Student: How does a binder grip a surface where exposed aromatic and aliphatic side chains lie among lysines and acidic groups? That is the problem posed by this site on the Activator of Hsp90 ATPase homologue 1/2-like C-terminal domain-containing protein.

The target sequence is: MEIKLIAQVKTVINAPIEKVWEALVNPEIIKEYMFGTTVVSDWKEGSQIVWKGEWKGKAYEDKGTILQFNERSILQYSHFSPLTGKPDLPENYHVVTITLTALKKGVEVELTQDNNETEKEQKHSEDNWNTMLEGLKKFLENKVSA

The starting minibinder is: EDAFDLLIRFAKLLRRGSEEDMEEAEEVFEKLMKMLKNEPKGSPDRKQMRFKLNYIIGQNEDAIKKYFKNGKFLKLLKKNNDDDDDQ

Backbone model:
């Protein structure tokens, strides 16, 4: 069987698409809903992206590469975490795709992640991403516009 | 050894999965739970740590269940999940 399972989650955020996009790519905003995680990238296709976490002055990093960057439309990157317990090899990366679609009211955010080897892993990935998307939704819907 | 080194070691131990690895993983998990509980409820640091810990556990549930049939590690998992301030 060569079918790779794809985790897929969706939410609708009642905010302008520009604000949803900004929250995905602005490091200062990302810190607000990702518990202080610092994202570093040049935000162009082929550039590195790094997610830095810190605890008591010590840091860890997830890493990847920007694969697509189409403003207010698609953010796609590869992603590797040492927390998988796996070696840093290409076969252990996921491709994450975040797609924004403007609705009559609000913005649909769809996220997919590939390279899930089992249905249990797929479901677990979906649960994790749903938690992240709910945090983003709450942040944006509770924020007063600047 | 800081919290992230312990998280990475926890993940590696669970992935290797020998009886000795799983015994050490239990000790590392207990340390991580103590560190997590020393953080204020609702703090970003506590939430970040719990999210990462749950990520590792979820990736390795089958290995955990296989080695801890008597429920000791699963009881620790249940206690971790019952902490309601890190939703």
């Amino acid at each position: 069987m060569e079918i790779k399972l794809i985790a897929q989650v969706k939410t609708v955020i009642n905010a302008p698409i520009e604000k949803v996009w900004e929250a995905l790519v602005n490091p200062e905003i990302i810190k607000e809903y990702m518990f202080g995680t610092t994202v570093v990238s040049d935000w162009k296709e082929g550039s590195q992206i790094v997610w830095k976490g810190e605890w008591k002055g010590k840091a860890y990093e997830d890493k990847g590469t920007i694969l697509q960057f189409n403003e207010r439309s698609i953010l796609q990157y590869s992603h590797f975490s040492p927390l998988t317990g796996k070696p840093d090899l290409p076969e252990n990366y996921h491709v994450v795709t975040i797609t924004l679609t403007a609705l009559k009211k609000g913005v649909e955010v769809e996220l997919t992640q590939d390279n899930n080897e089992t249905e249990k892993e797929q479901k677990h990935s979906e649960d994790n991403w749903n938690t992240m998307l709910e945090g983003l939704k709450k942040f944006l819907e509770n924020k007063v516009s600047a | 050894e800081d919290a992230f080194d312990l998280l990475i070691r926890f993940a590696k131990l669970l992935r290797r999965g020998s009886e000795e690895d799983m015994e050490e993983a239990e000790e590392v998990f207990e340390k991580l739970m103590k560190m997590l509980k020393n953080e204020p409820k609702g703090s970003p640091d506590r939430k970040q740590m719990r999210f990462k810990l749950n990520y590792i556990i979820g990736q390795n549930e089958d290995a955990i269940k296989k080695y801890f049939k008597n429920g000791k590690f699963l009881k620790l998992l249940k206690k971790n999940n019952d902490d309601d301030d890190d939703q």

Tutor: It has to cover nonpolar surface while leaving nearby charges with water or a partner. Every structure and outcome here comes from computational prediction, so real binding may differ.

The binder mainly uses its first and third helices. They meet the target's strand residues W55 and Y60, its loop residue F35, the stretch from P82 to K86, and a helix bearing K120 and H124. Each mutant is built on the running best and compared with it.

Student: What happens with K47R and Q48H, in the binder's third helix?

Tutor: They are predicted to impair binding. R47 lies against target F35 as the lysine does. H48 touches F35 and hydrogen-bonds to target Y60, but gives up glutamine's bond to the F35 backbone. That exchange may be unfavorable, though the two mutations cannot be separated.

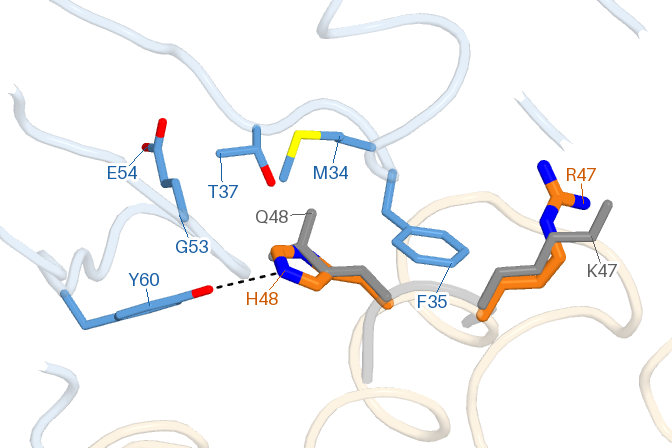
Binder mutations Q48H and K47R near target F35 and Y60, with old side chains gray, new ones orange and target residues blue. In every panel, a dashed line is a polar contact in that particular model; some don't hold up in repeat predictions, and the text doesn't count them.

Student: And D2T, I8T and E39D?

Tutor: The modelled interaction gets much weaker. Binder T2 still meets target K58, but T8 only grazes target P82, which isoleucine covers. The shorter D39 keeps the salt bridge to target K56 while losing W55. Binder F4 also loses target G53 and A59, so reduced packing is a plausible cause.

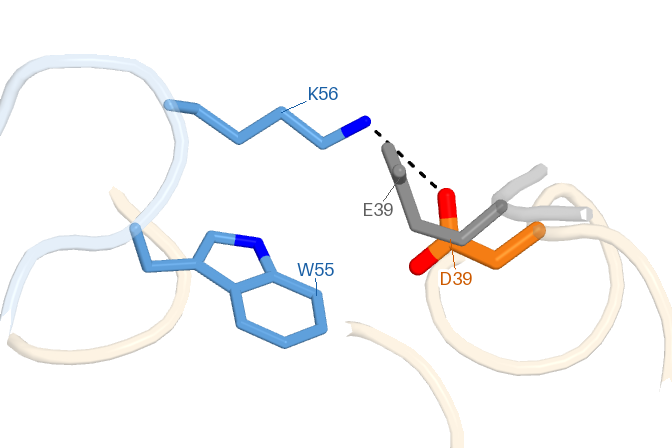
Binder E39D with target W55 and K56.

Student: How about D2N, L7F and F51Q?

Tutor: This combination is predicted to impair binding. Binder N2 stays by target K58 without its charge, and F7, like leucine, hardly reaches target L83. Q51 trades target N128 for F35. Losing a ring and a charge may outweigh the new contacts that binder M35 and E39 make with target W55.

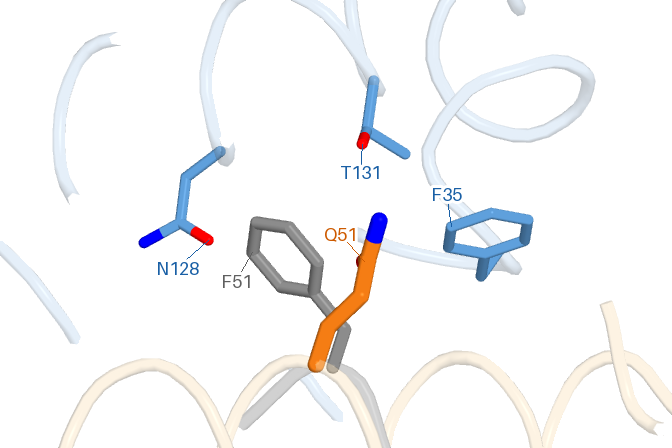
Binder F51Q with target F35, N128 and T131.

Student: What do P44F, K52F and Q59K do?

Tutor: They make the modelled interaction far weaker. Locally they look attractive: binder F44 reaches target F35, F52 adds target W55, and K59 forms a salt bridge with target E121 and a hydrogen bond to H94. But binder F4 loses target G53, E54 and W55. Perhaps the added bulk displaces it.

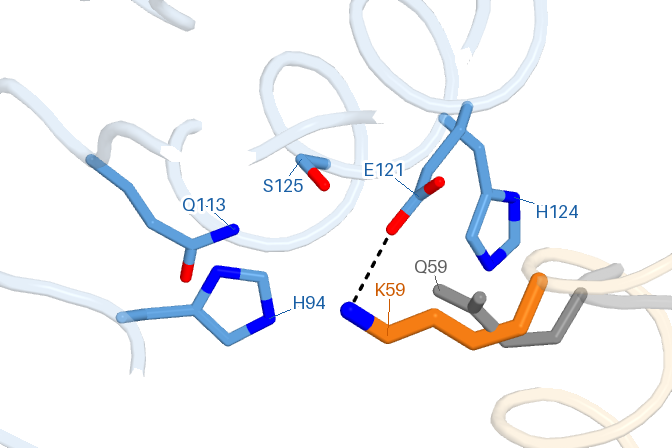
Binder Q59K with target H94, E121 and H124.

Student: What about I8K, K12N and Q48G?

Tutor: Predicted binding is essentially unchanged. Binder K8 moves from target P82 to G85, N12 retreats from G85, and G48 forfeits the bond to target F35's backbone. Meanwhile binder R15 bonds to target T84's backbone and is no longer close to the like charge of K86. Gains and losses may cancel, and the glutamine's bond appears dispensable here.

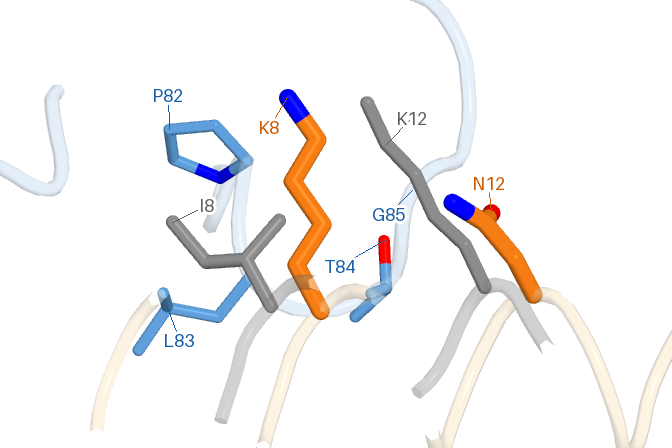
Binder I8K and K12N with target P82 through G85.

Student: Suppose we take F4Q, M35Q and F51H?

Tutor: The modelled interaction weakens. Binder F4 spans target G53, E54, W55, A59 and Y60, whereas glutamine keeps only Y60. H51 shifts from target N128 to F35, and binder position 35 stays peripheral. A new salt bridge from binder D5 to target K58 apparently cannot make up for the lost ring packing.

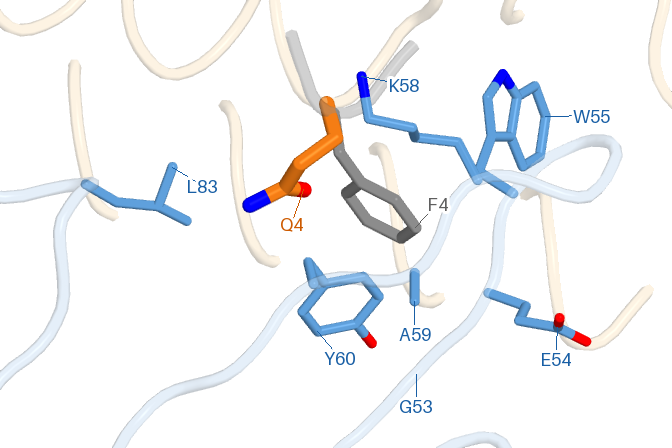
Binder F4Q with target G53, W55, A59 and Y60.

Student: How do D45F, K47F and G58N fare?

Tutor: They are predicted to impair binding. Binder F45 keeps target W55, F47 adds target M132 to F35, and N58 hydrogen-bonds to target H124. However, binder F4 slips off target G53 and E54, and binder I8 off P82. The first helix may sit less well as a result.

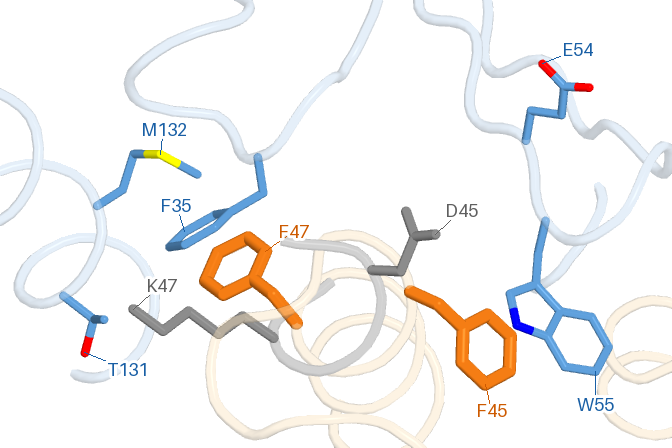
Binder K47F and D45F with target F35, W55 and M132.

Student: And F4L, M35W and F51L?

Tutor: These are predicted to impair binding severely, and no reliable bound arrangement emerges. Two interface rings become leucines, while a bulky tryptophan enters the second helix beside target W55. Leucine may be too small to replace a flat ring, but there are no trustworthy contacts to check that against.

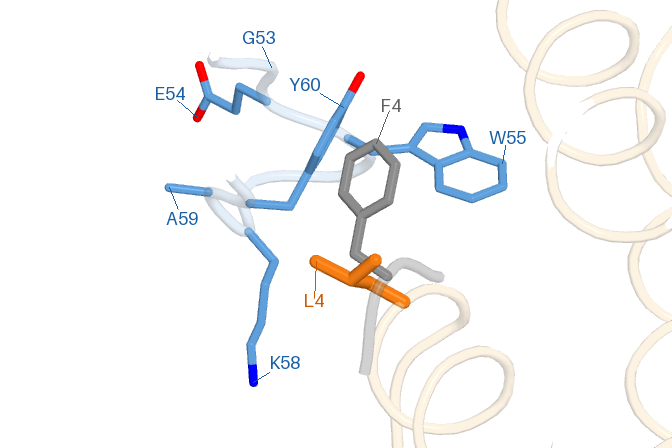
Binder F4L with target W55, A59 and Y60.

Student: What comes of F4D, R46V and D62E?

Tutor: A much weaker modelled interaction. Binder D4 bonds to target Y60's backbone but abandons the rest of the phenylalanine's patch, where a charge is probably costly to shield from water. V46 loses a faint contact with target W55, and binder E62 touches target K120 without aspartate's salt bridge.

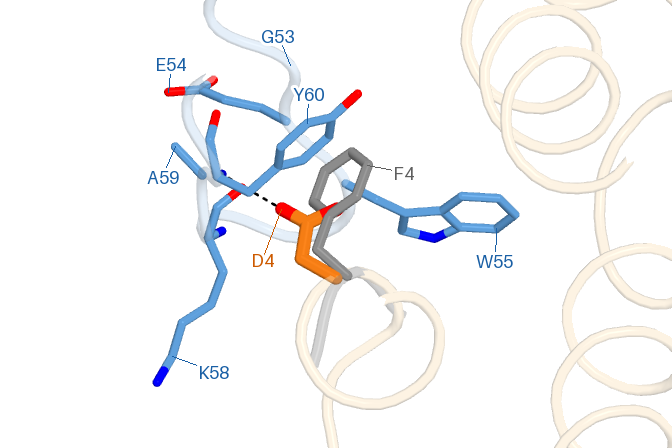
Binder F4D with target G53, W55 and Y60.

Student: What if D62E is paired with M35Y?

Tutor: The pair is predicted to impair binding. Binder Y35 only brushes target W55, as methionine does. E62 again misses the salt bridge to target K120, and binder F4 loses target A59. Glutamate has the same charge as aspartate, so its extra length may misplace the carboxylate.

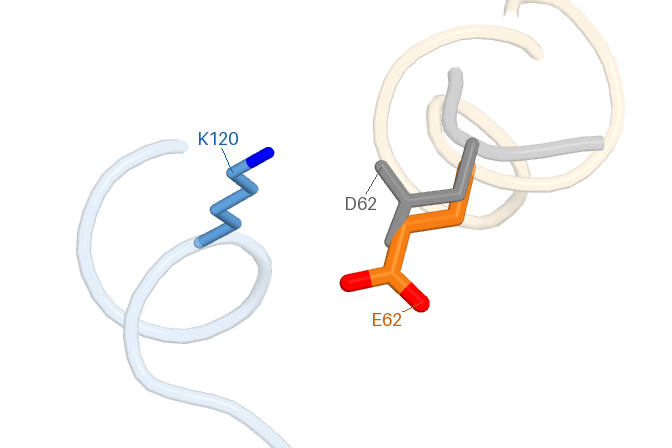
Binder D62E with target K120.

Student: How about D2E, A11K and R15Y?

Tutor: The modelled interaction gets far weaker, with no dependable placement of the binder. In the running best, binder A11 rests against target L83, and binder R15 against G85 and K86. A long, charged lysine might not fit where alanine does, though any of these mutations could contribute.

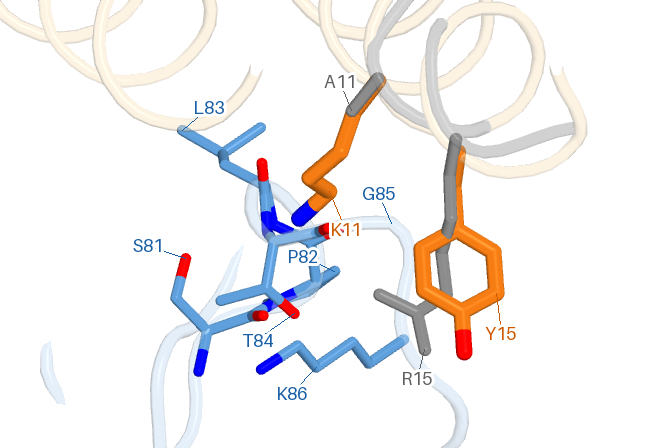
Binder A11K and R15Y, laid onto the earlier design's pose, with target L83, G85 and K86.

Student: And A3L, I8D and K52S?

Tutor: They are predicted to impair binding greatly, leaving the bound position uncertain. Binder L3 adds bulk by target W55, D8 puts an acid by target P82, and S52 removes the long chain lying across target Y60 and L83. Lost nonpolar cover is a reasonable guess.

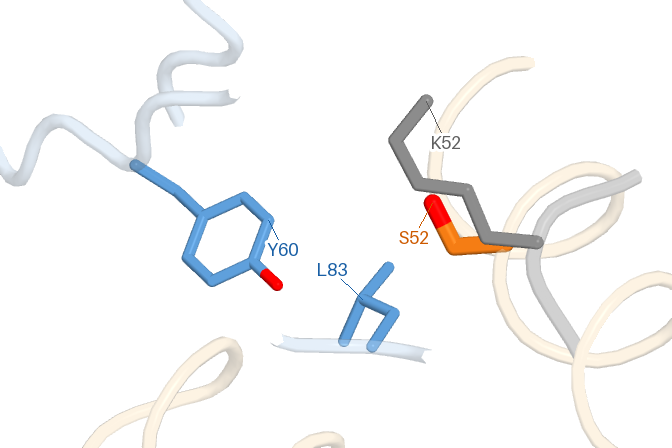
Binder K52S with target Y60 and L83.

Student: What about D2L and Q87D, near the binder's two ends?

Tutor: The modelled interaction gets weaker. Binder L2 still touches target K58 but offers it no opposite charge, and position 87 has no stable target contact either way. Binder F51 gains target M132 while binder F4 loses A59. These small shifts do not clearly explain the result.

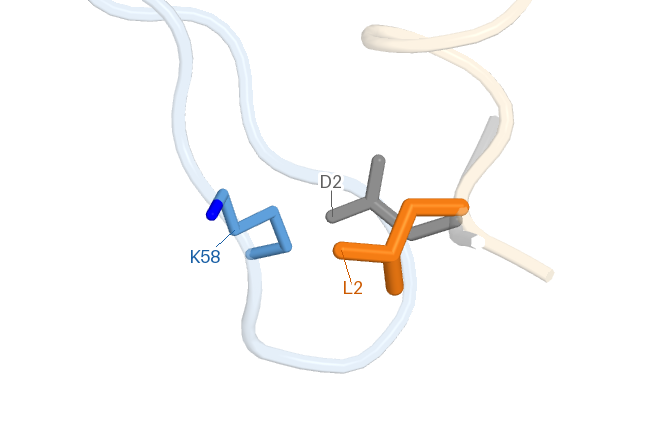
Binder D2L with target K58.

Student: What do A3V and P44N do?

Tutor: They are predicted to improve binding, and this mutant becomes the running best. Binder V3 keeps alanine's contact with target W55 and offers the indole more nonpolar surface. N44, early in the third helix, settles against target F35, which proline only skims, and binder F51 gains target M132. Modest additions may fill space without dislodging neighbors, though neither mutation can be credited alone.

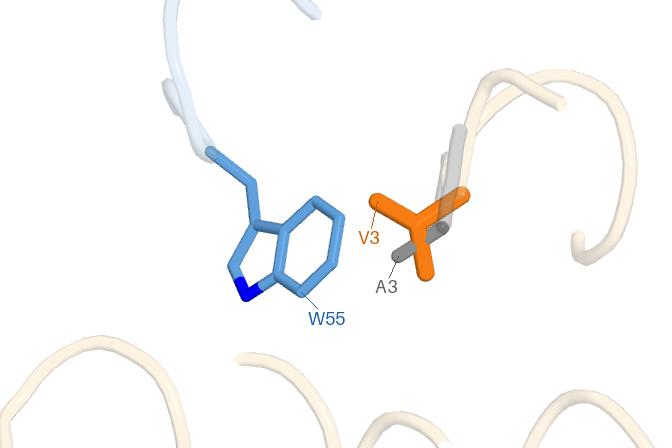
Binder A3V with target W55.

Student: With V3 and N44 carried forward, what of Q48R and L76E?

Tutor: The modelled interaction weakens. Binder R48 keeps the bond to target F35's backbone and adds one to E54's, while E76, in the fourth helix, makes no lasting target contact. Binder K52 gains a salt bridge with target D62, but binder F4 loses target K58 and A59. The polar gains may come at the expense of packing.

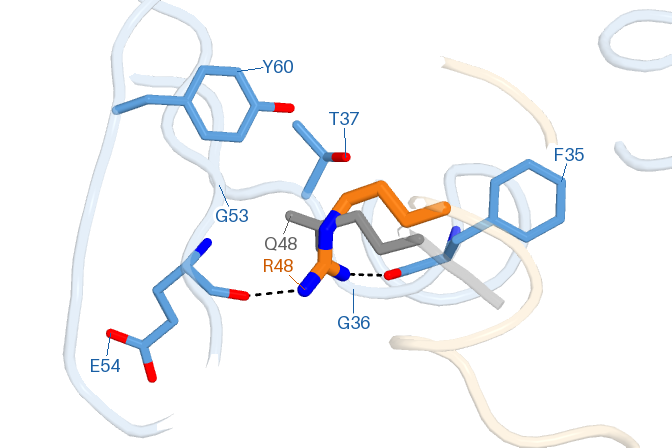
Binder Q48R with target F35, E54 and Y60.

Student: And D2E, E39I and Y55R?

Tutor: These are predicted to impair binding sharply. Binder E2 leaves target K58, and I39 keeps target W55 but cannot form the salt bridge to K56. Binder R55 meets target N128 instead of covering L83 as tyrosine does. Binder F4 also loses target E54, K58 and A59, so the damage is probably shared.

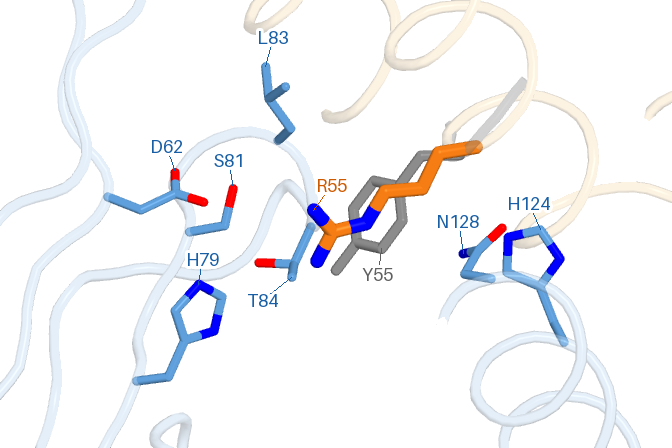
Binder Y55R with target L83, H124 and N128.

Student: How do R15D, S43T and Q59L fare?

Tutor: The modelled interaction gets stronger, making this the new running best. Binder R15 sits near target K86, positive against positive, and D15 replaces that with a salt bridge while still touching G85. Binder L59 nestles against target T84 and E121, where glutamine only grazes T84 and H124. T43 has no persistent target contact. Both the charge reversal and the packing could help.

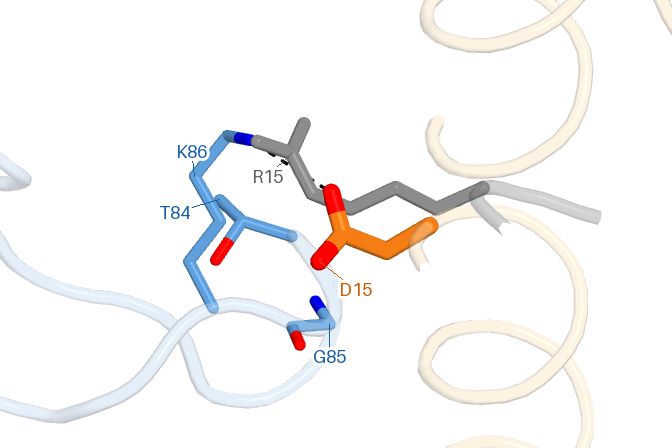
Binder R15D with target T84, G85 and K86.

Student: Keeping those, what about F4Y and Q48R?

Tutor: They are predicted to impair binding. Binder R48 bonds to target Y60 and the backbones of F35 and E54. Binder Y4 keeps target Y60 and gains L83, but leaves G53, E54, W55 and A59. The hydroxyl may not suit that patch, although Q48R also appears in an earlier weaker mutant and could share the blame.

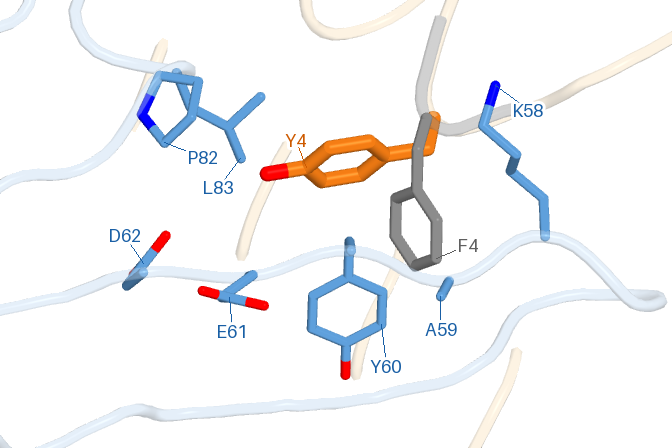
Binder F4Y with target A59, Y60 and L83.

Student: Which design comes out best overall?

Tutor: The one carrying A3V, R15D, S43T, P44N and Q59L. It is predicted to bind better than the start, and its interface is modelled with confidence.

Its sequence is: EDVFDLLIRFAKLLDRGSEEDMEEAEEVFEKLMKMLKNEPKGTNDRKQMRFKLNYIIGLNEDAIKKYFKNGKFLKLLKKNNDDDDDQ

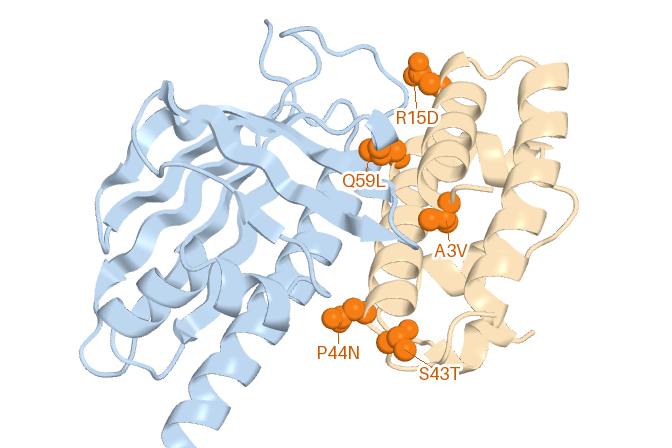
The final complex, with the target pale blue, the binder pale orange and side chains that differ from the start as orange spheres.

Student: So what does this target want from a binder?

Tutor: The predictions favor phenylalanine at binder position 4, spread across the target's strands around W55 and Y60. Every mutant replacing it fares worse, although always with other mutations present. Around it, they favor valine at binder position 3 against target W55, and binder A11, K52, Y55 and I56 covering target L83. Binder N44 and F51 meet target F35, with F51 also reaching M132, and leucine suits binder position 59 by target T84 and E121.

At the edges, the predictions favor acids of suitable length facing the target's lysines: binder D15 for K86, E39 for K56 and D62 for K120, with binder D2 beside K58. Binder positions 8, 12 and 48 tolerate at least some change.

They disfavor removing the rings at binder positions 4, 51 and 55, and adding bulk or polar bonds that come with F4 sliding off its patch. Here, a new contact seems worthwhile mainly when the existing packing survives it.